# Minibinder edits at the surface of FixK

The target was the transcriptional regulator FixK from Urinicoccus, or possibly one domain of it.

Target sequence: MLFSGLSPEEFQDFILWSKAMTQVYGPGQAIFQEGQEALDIYVLLRGRVEVDQLSPSGRRTVVAHFSQEHSIFGEVYALLAIPFDYSAWAKEESVILKIPAQAVLRTLGNKSQEKIAKNLVWLLASKAYTLNQKLMVQTAPSLREKILMDLAQRQKDGQVVLDFSREKWAEILAVPRPSLSRELSKMQEDGLISIDRRTISLLNEIL

Starting 72-residue binder: SSDKEIFMYGLLVVALLKIYQENPKLFEKGVKGVNDSQFEKILEKFKSLSPDEQREVLKEAEEYFKDKIKKQ

This is the structural model for those sequences.
Amino acid sequence: MLFSGLSPEEFQDFILWSKAMTQVYGPGQAIFQEGQEALDIYVLLRGRVEVDQLSPSGRRTVVAHFSQEHSIFGEVYALLAIPFDYSAWAKEESVILKIPAQAVLRTLGNKSQEKIAKNLVWLLASKAYTLNQKLMVQTAPSLREKILMDLAQRQKDGQVVLDFSREKWAEILAVPRPSLSRELSKMQEDGLISIDRRTISLLNEIL
Amino acid sequence: SSDKEIFMYGLLVVALLKIYQENPKLFEKGVKGVNDSQFEKILEKFKSLSPDEQREVLKEAEEYFKDKIKKQ
């Protein structure tokens, strides 16, 4: 979390130094809207936030929601100083901490400032890692390669235990469920994997 | 959406590079355990640039994303 490892005094020092401010939003109130300049990193202290985006067809679709304390949002746009291309709405009374992005984009002068910035780097790097893993699977040139890549990313000691259905897995891989089932059977016949209920074993060195 | 995920990955990479340019010490030990191999390659190339070149690359990347949002 963004404030991990800070004492109450370190947190207060950061709030004063960064000029972070708390704002309360009522139900249905916009926290920010598409096209707005992004100046702040938003931190949910309490409440519930919903994110929507305008599709090319002109329809608004809900693309995310979060209610977990200390969830951060809008941070990437604020760090790049680019306008939001989505809107965020309070779904109930919400208390939001707003941290000027410039506070973490300048030379840091003490350990409490460095702790927050390091936590932010970890959060961003973790998001990038997760997206890259998804992208590698989605852009693989064949269904067999998509499956092998996804299994390689999930495996522990050559085994993957899936906690979701074949239908969900097909959705993740963006393929028809029958195509996934046929390919898994063929990979098992070819000796690449062994399937036992929800456990998949990688039988040969992959790559 | 893979187009949206590629866009978001690019934003995350540029944000990380901006933080690196201002405070490179943050990237020495604490990030190695989560960096993907693609970001590591990008970071190594970015490190090889002069400070002026780094600023120009970041400026170009920011303008690219601003332009991409305007055309939506």

The site on the target comprised a largely nonpolar patch (V76, Y77, L79, L80 and I82) and the neighbouring helical face from A117 to Q138, with Q53 and D85 at the rim. The binder laid its first helix across this surface, flanked by its second and fourth helices. All structures and binding outcomes here were computed, not measured. Each mutant was compared with the parent sequence, meaning the best design up to that point.

## 1. L11->F, N23->G

Per the model, L11->F with N23->G probably impaired recognition of the target severely. Binder L11 had packed against target V76, Y77, L80 and I82, while binder N23 had hydrogen-bonded to the backbone of target R106 and L108. The mutant could not be placed reliably. The rigid ring may have crowded the patch, and glycine has no side chain to make those bonds.

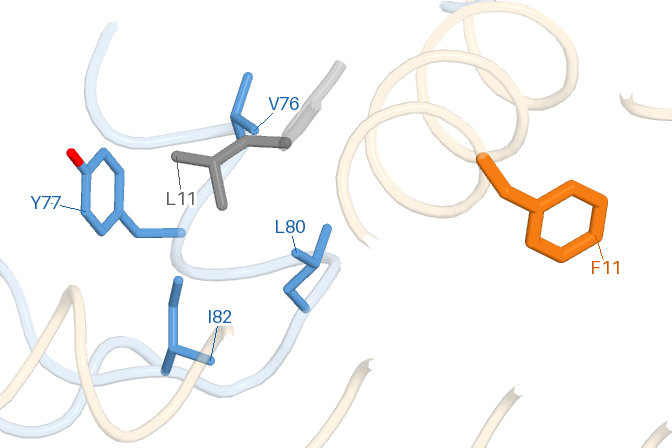
L11->F overlaid on the parent pose near target V76, Y77, L80 and I82, with the old side chain gray, the new one orange and target residues blue. These views use one predicted model apiece and draw its polar contacts as dashes; some don't hold up in repeat predictions, and the text doesn't count them.

## 2. L16->I, V31->L, Q72->G

The mutant carrying L16->I, V31->L and Q72->G was classed as strongly affinity-lowering in the prediction. Binder I16 kept target L124 and A125 but lost V121, which binder L31 still touched. Binder N23 switched its hydrogen bonds to target T107 and Q113, and the terminal edit removed only a marginal contact. Poorer packing at position 16 may have contributed.

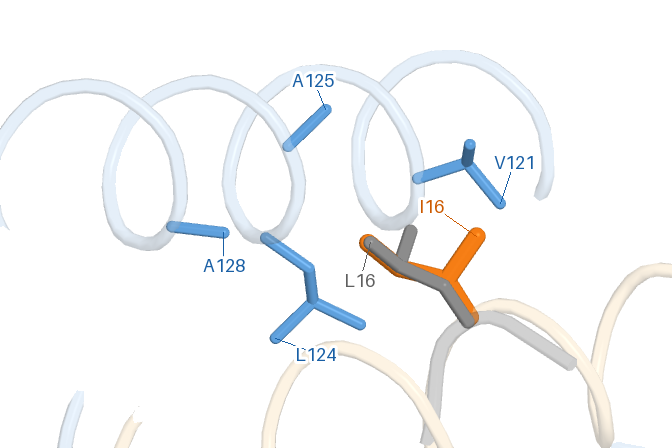
L16->I beside target V121, L124, A125 and A128.

## 3. F27->V, E62->R

In silico, affinity with F27->V and E62->R improved over the parent sequence. Binder E62 had only grazed target L80 and I82, whereas R62 hydrogen-bonded to the backbone of target L80 and A81. Arginine can donate to backbone carbonyls and glutamate cannot, which plausibly explained the gain, although the edit was not tested alone. Binder V27 gave up most of the contact with target V121. Both edits were carried forward.

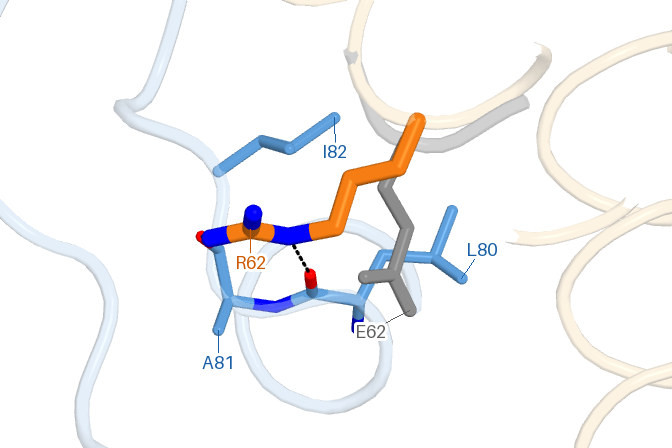
E62->R beside target L80, A81 and I82.

## 4. K32->N, D36->H, I69->F

Together, K32->N, D36->H and I69->F were predicted to impair recognition severely. In the parent sequence, binder D36 lay against target Y129, binder I69 against target I82 and D85, and binder K32 only brushed target W122. No dependable pose emerged, so a poor fit of either new ring remained conjecture.

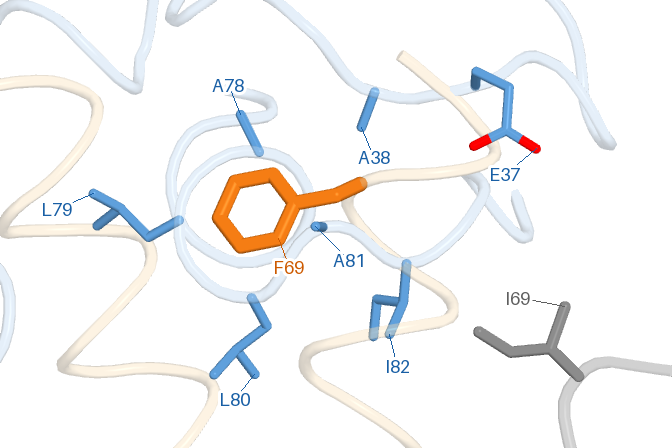
I69->F overlaid on the parent pose, with target E37, A38 and A78 through I82.

## 5. K4->S, L11->E, L16->M

The combination K4->S, L11->E and L16->M was predicted to be strongly affinity-lowering. Binder S4 lost the hydrogen bond to target Q53. Binder E11 retained target L80 but not V76 or Y77, and binder M16 lost target V121. Placing a carboxylate on a nonpolar patch was probably costly, but each edit removed contacts.

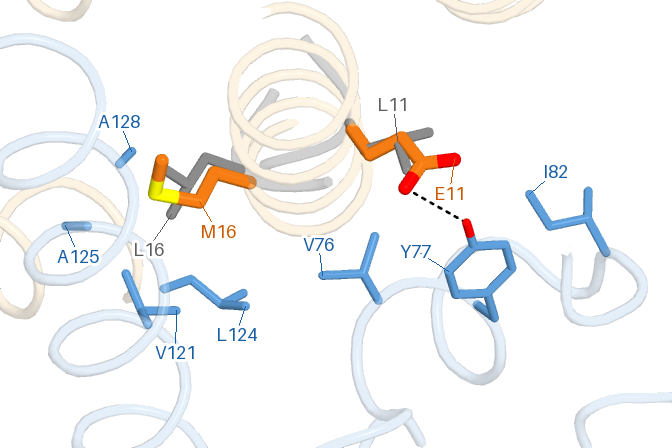
L11->E and L16->M with target V76, Y77, I82, V121, L124, A125 and A128.

## 6. I6->V, I19->F, K66->R

With I6->V, I19->F and K66->R, computed affinity fell far below that of the parent sequence. Binder I6 had packed on target L135, binder I19 on target L105 and V121, and binder K66 on target I82. The mutant had no trustworthy pose. Phenylalanine may have been too bulky at position 19, the least conservative of these changes.

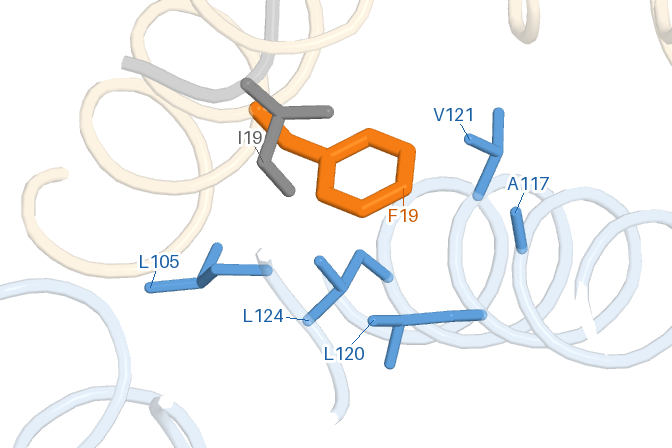
I19->F among target L105, A117, L120, V121 and L124.

## 7. S2->V, G10->E, D36->P

According to the model, S2->V, G10->E and D36->P probably damaged recognition badly. Of the replaced binder residues, only D36 had made a firm contact, with target Y129, and the mutant's placement was uncertain. Proline may have distorted the loop, or glutamate may have lacked room in the first helix. The contacts did not settle the cause.

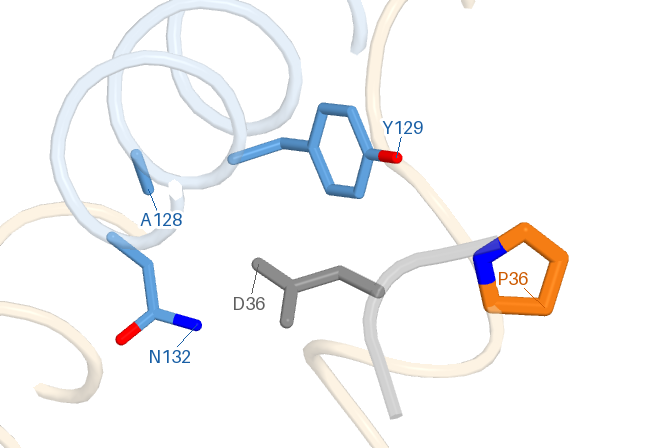
D36->P overlaid on the parent pose near target A128, Y129 and N132.

## 8. V14->R, K29->R, F65->L

The prediction marked V14->R, K29->R and F65->L as strongly affinity-lowering. The binder shifted, and its position 65, formerly at the edge of target I82, now met target A125, A128 and Y129. Binder R14 still touched target L80, and binder R29 made no lasting contact. Binder L12 lost target L124 and binder L16 lost target A125, suggesting that the new pose sacrificed central packing.

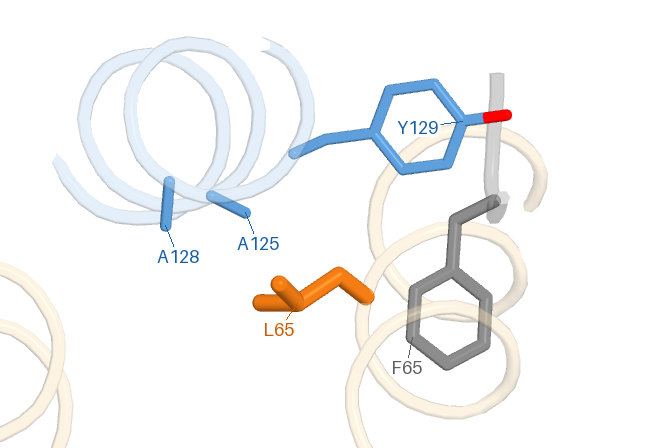
F65->L with target A125, A128 and Y129, the old binder overlaid on the new pose.

## 9. E5->D, V31->A

In silico, E5->D with V31->A caused a steep decline in affinity. Binder E5 had formed a salt bridge with target K134 while packing on target L131 and L135, and binder V31 had covered target A125. No reliable pose was found. Both edits shortened side chains, so lost reach was a plausible cause even with the negative charge preserved.

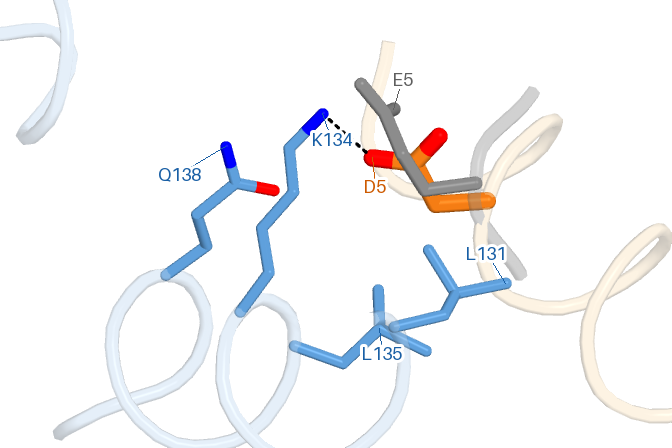
E5->D near target L131, K134, L135 and Q138.

## 10. L11->W, L16->P, I69->L

Per the model, L11->W, L16->P and I69->L probably impaired recognition severely. Binder L11 and L16 had packed on the target's nonpolar patch and helical face respectively, and binder I69 on target I82 and D85. The mutant could not be positioned with confidence. Proline probably disrupted the first helix, and tryptophan may have overfilled the patch.

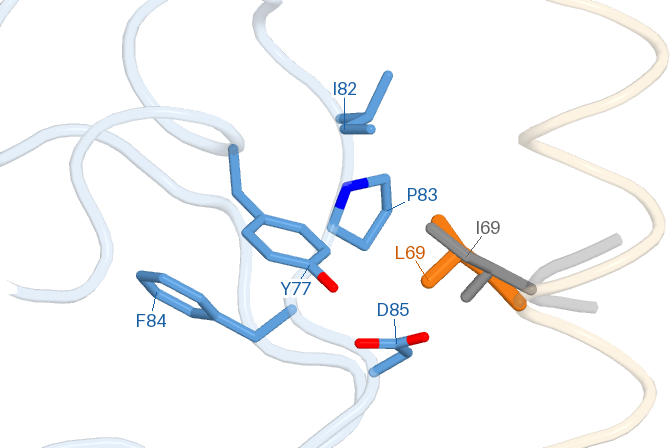
I69->L overlaid on the parent pose near target Y77, I82, P83, F84 and D85.

## 11. Y9->R, K18->R, K66->M

The mutant with Y9->R, K18->R and K66->M was predicted to be roughly affinity-preserving. Binder R9 still packed on target A128, L131 and N132, losing L135 but hydrogen-bonding to the A128 backbone. Binder R18 bonded to the backbone of target L79, and binder M66 touched target P83 as well as I82. Gains and losses may have cancelled, and the parent sequence was retained.

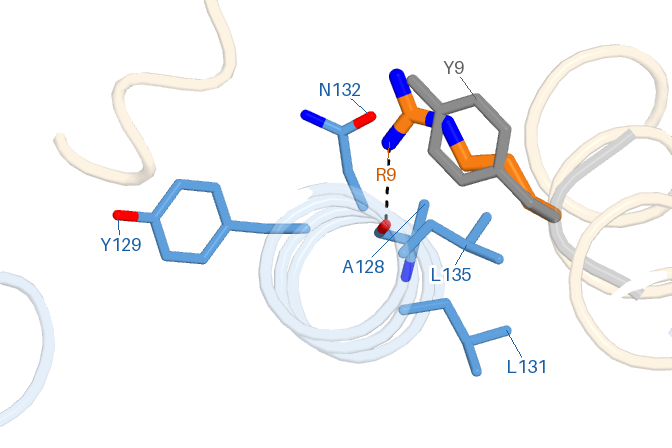
Y9->R beside target A128, Y129, L131, N132 and L135.

## 12. V14->L, V27->L

Modelled affinity with V14->L and V27->L dropped far below that of the parent sequence. Binder V14 had rested on target L80, and binder V27 had scarcely reached target V121. The mutant gave no credible pose. Crowding at position 14 was possible, but the contacts did not explain so large an effect from such mild edits.

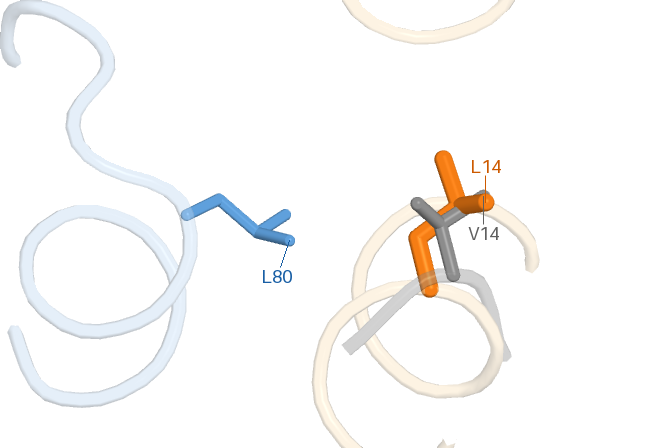
V14->L beside target L80.

## 13. M8->L, V14->Y, G30->I

The model indicated that M8->L, V14->Y and G30->I probably impaired recognition. Binder L8 lost target Y77, while binder Y14 stayed on target L80. Binder I30 packed on target K118, V121 and W122, which glycine had only skirted. However, binder L16 lost target V121 and binder V31 lost target A125, so the added bulk may have displaced existing packing.

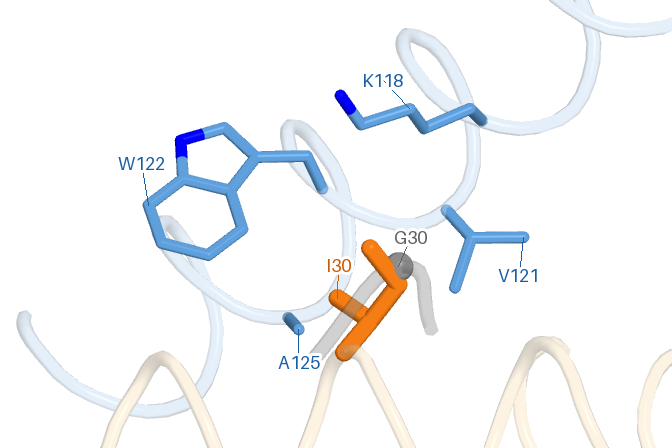
G30->I against target K118, V121, W122 and A125.

## 14. K4->R, L11->M, K29->E

The set K4->R, L11->M and K29->E was predicted to be affinity-enhancing. Binder K4 had hydrogen-bonded to target Q53. R4 instead packed on that residue, hydrogen-bonded to target Y77 and formed a salt bridge with target D85. Binder M11 kept target V76, Y77 and L80 and added I82, while binder E29 remained peripheral. Binder R62 and F65 also settled onto target I82. Arginine's reach and methionine's flexibility may both have helped, though neither was isolated. All three edits were carried forward.

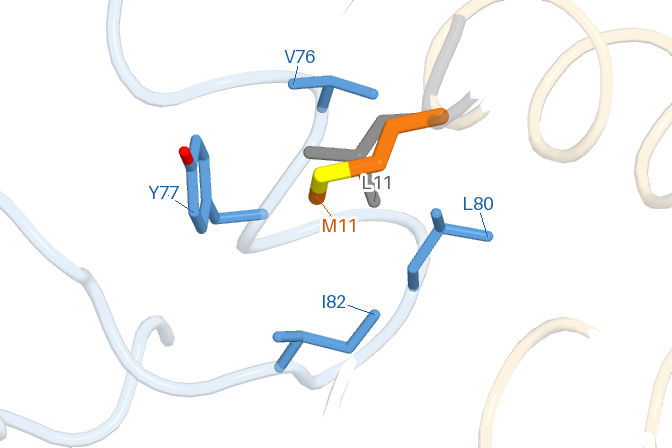
L11->M among target V76, Y77, L80 and I82.

## 15. V31->P, Q38->Y, I69->V

In silico, V31->P, Q38->Y and I69->V sharply reduced affinity relative to the parent sequence. The pose moved, and binder position 31 exchanged target A125 for V121 and W122. Binder Y38 and V69 lost target N132 and D85 respectively. Binder A15 also left target L80 and binder I19 left target L105, suggesting that the damage spread to the first helix.

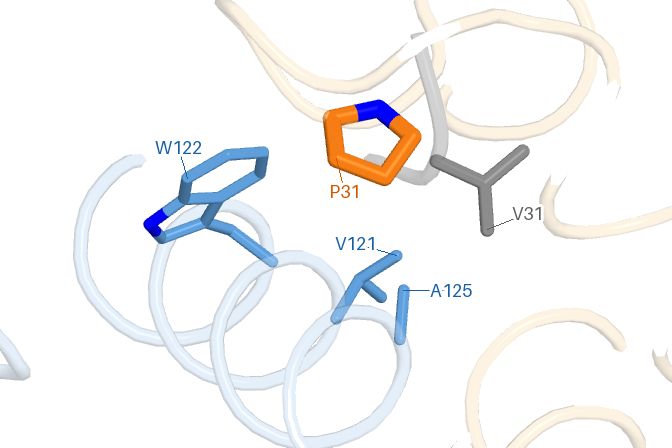
V31->P near target V121, W122 and A125.

## 16. M11->Q, L16->Y, V34->L

Per the model, M11->Q, L16->Y and V34->L probably weakened recognition greatly. Binder M11 had filled the nonpolar patch, binder L16 had covered target V121, L124 and A125, and binder V34 had touched target A125 and Y129. No confident placement was obtained. A polar amide at position 11 and a large ring at position 16 were both plausible liabilities.

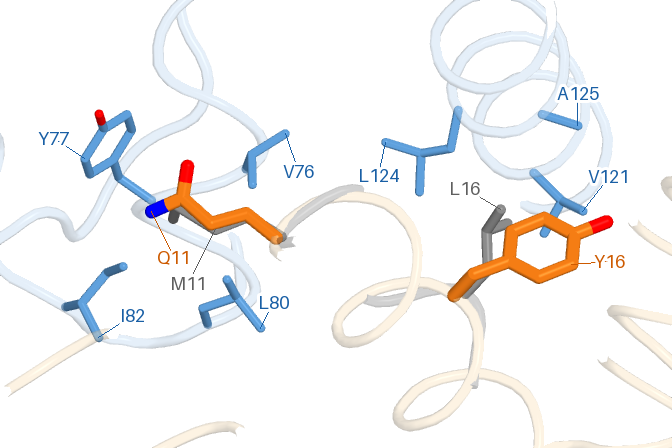
M11->Q and L16->Y with target V76, Y77, L80, I82, V121, L124 and A125.

## What the predictions favored

The best design was mutant 14, which combined K4->R, L11->M, F27->V, K29->E and E62->R. It had a confidently modelled interface and was predicted to bind better than the starting design.

Final sequence: SSDREIFMYGMLVVALLKIYQENPKLVEEGVKGVNDSQFEKILEKFKSLSPDEQREVLKEAREYFKDKIKKQ

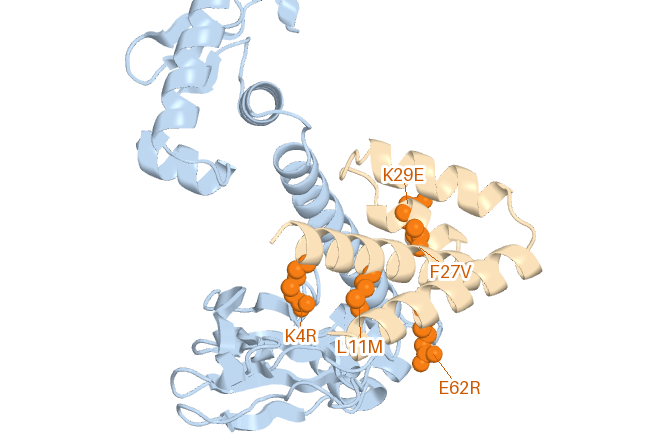
The final complex, with the target pale blue, the binder pale orange and side chains that differ from the start as orange spheres.

The predictions favored a nonpolar, mostly aliphatic core on the binder's first helix: methionine or leucine at position 11 for the target patch around V76 and L80, L12 and L16 for the helical face around L124, and I19 for target L105 and V121. Binder L26, V31 and V34 extended this packing, and position 9 accommodated tyrosine or arginine against target L131 and N132.

At the rim, the favored design used long, charged side chains: binder R4 for target Y77 and D85, binder E5 for target K134, and binder R62 for the backbone of target L80 and A81.

The predictions argued against aromatic or polar residues at binder position 11, larger residues at 14, prolines at the interface, and the replacements tried for binder L16, V31, D36 and I69. Because every mutant combined several edits, these preferences remained inferences.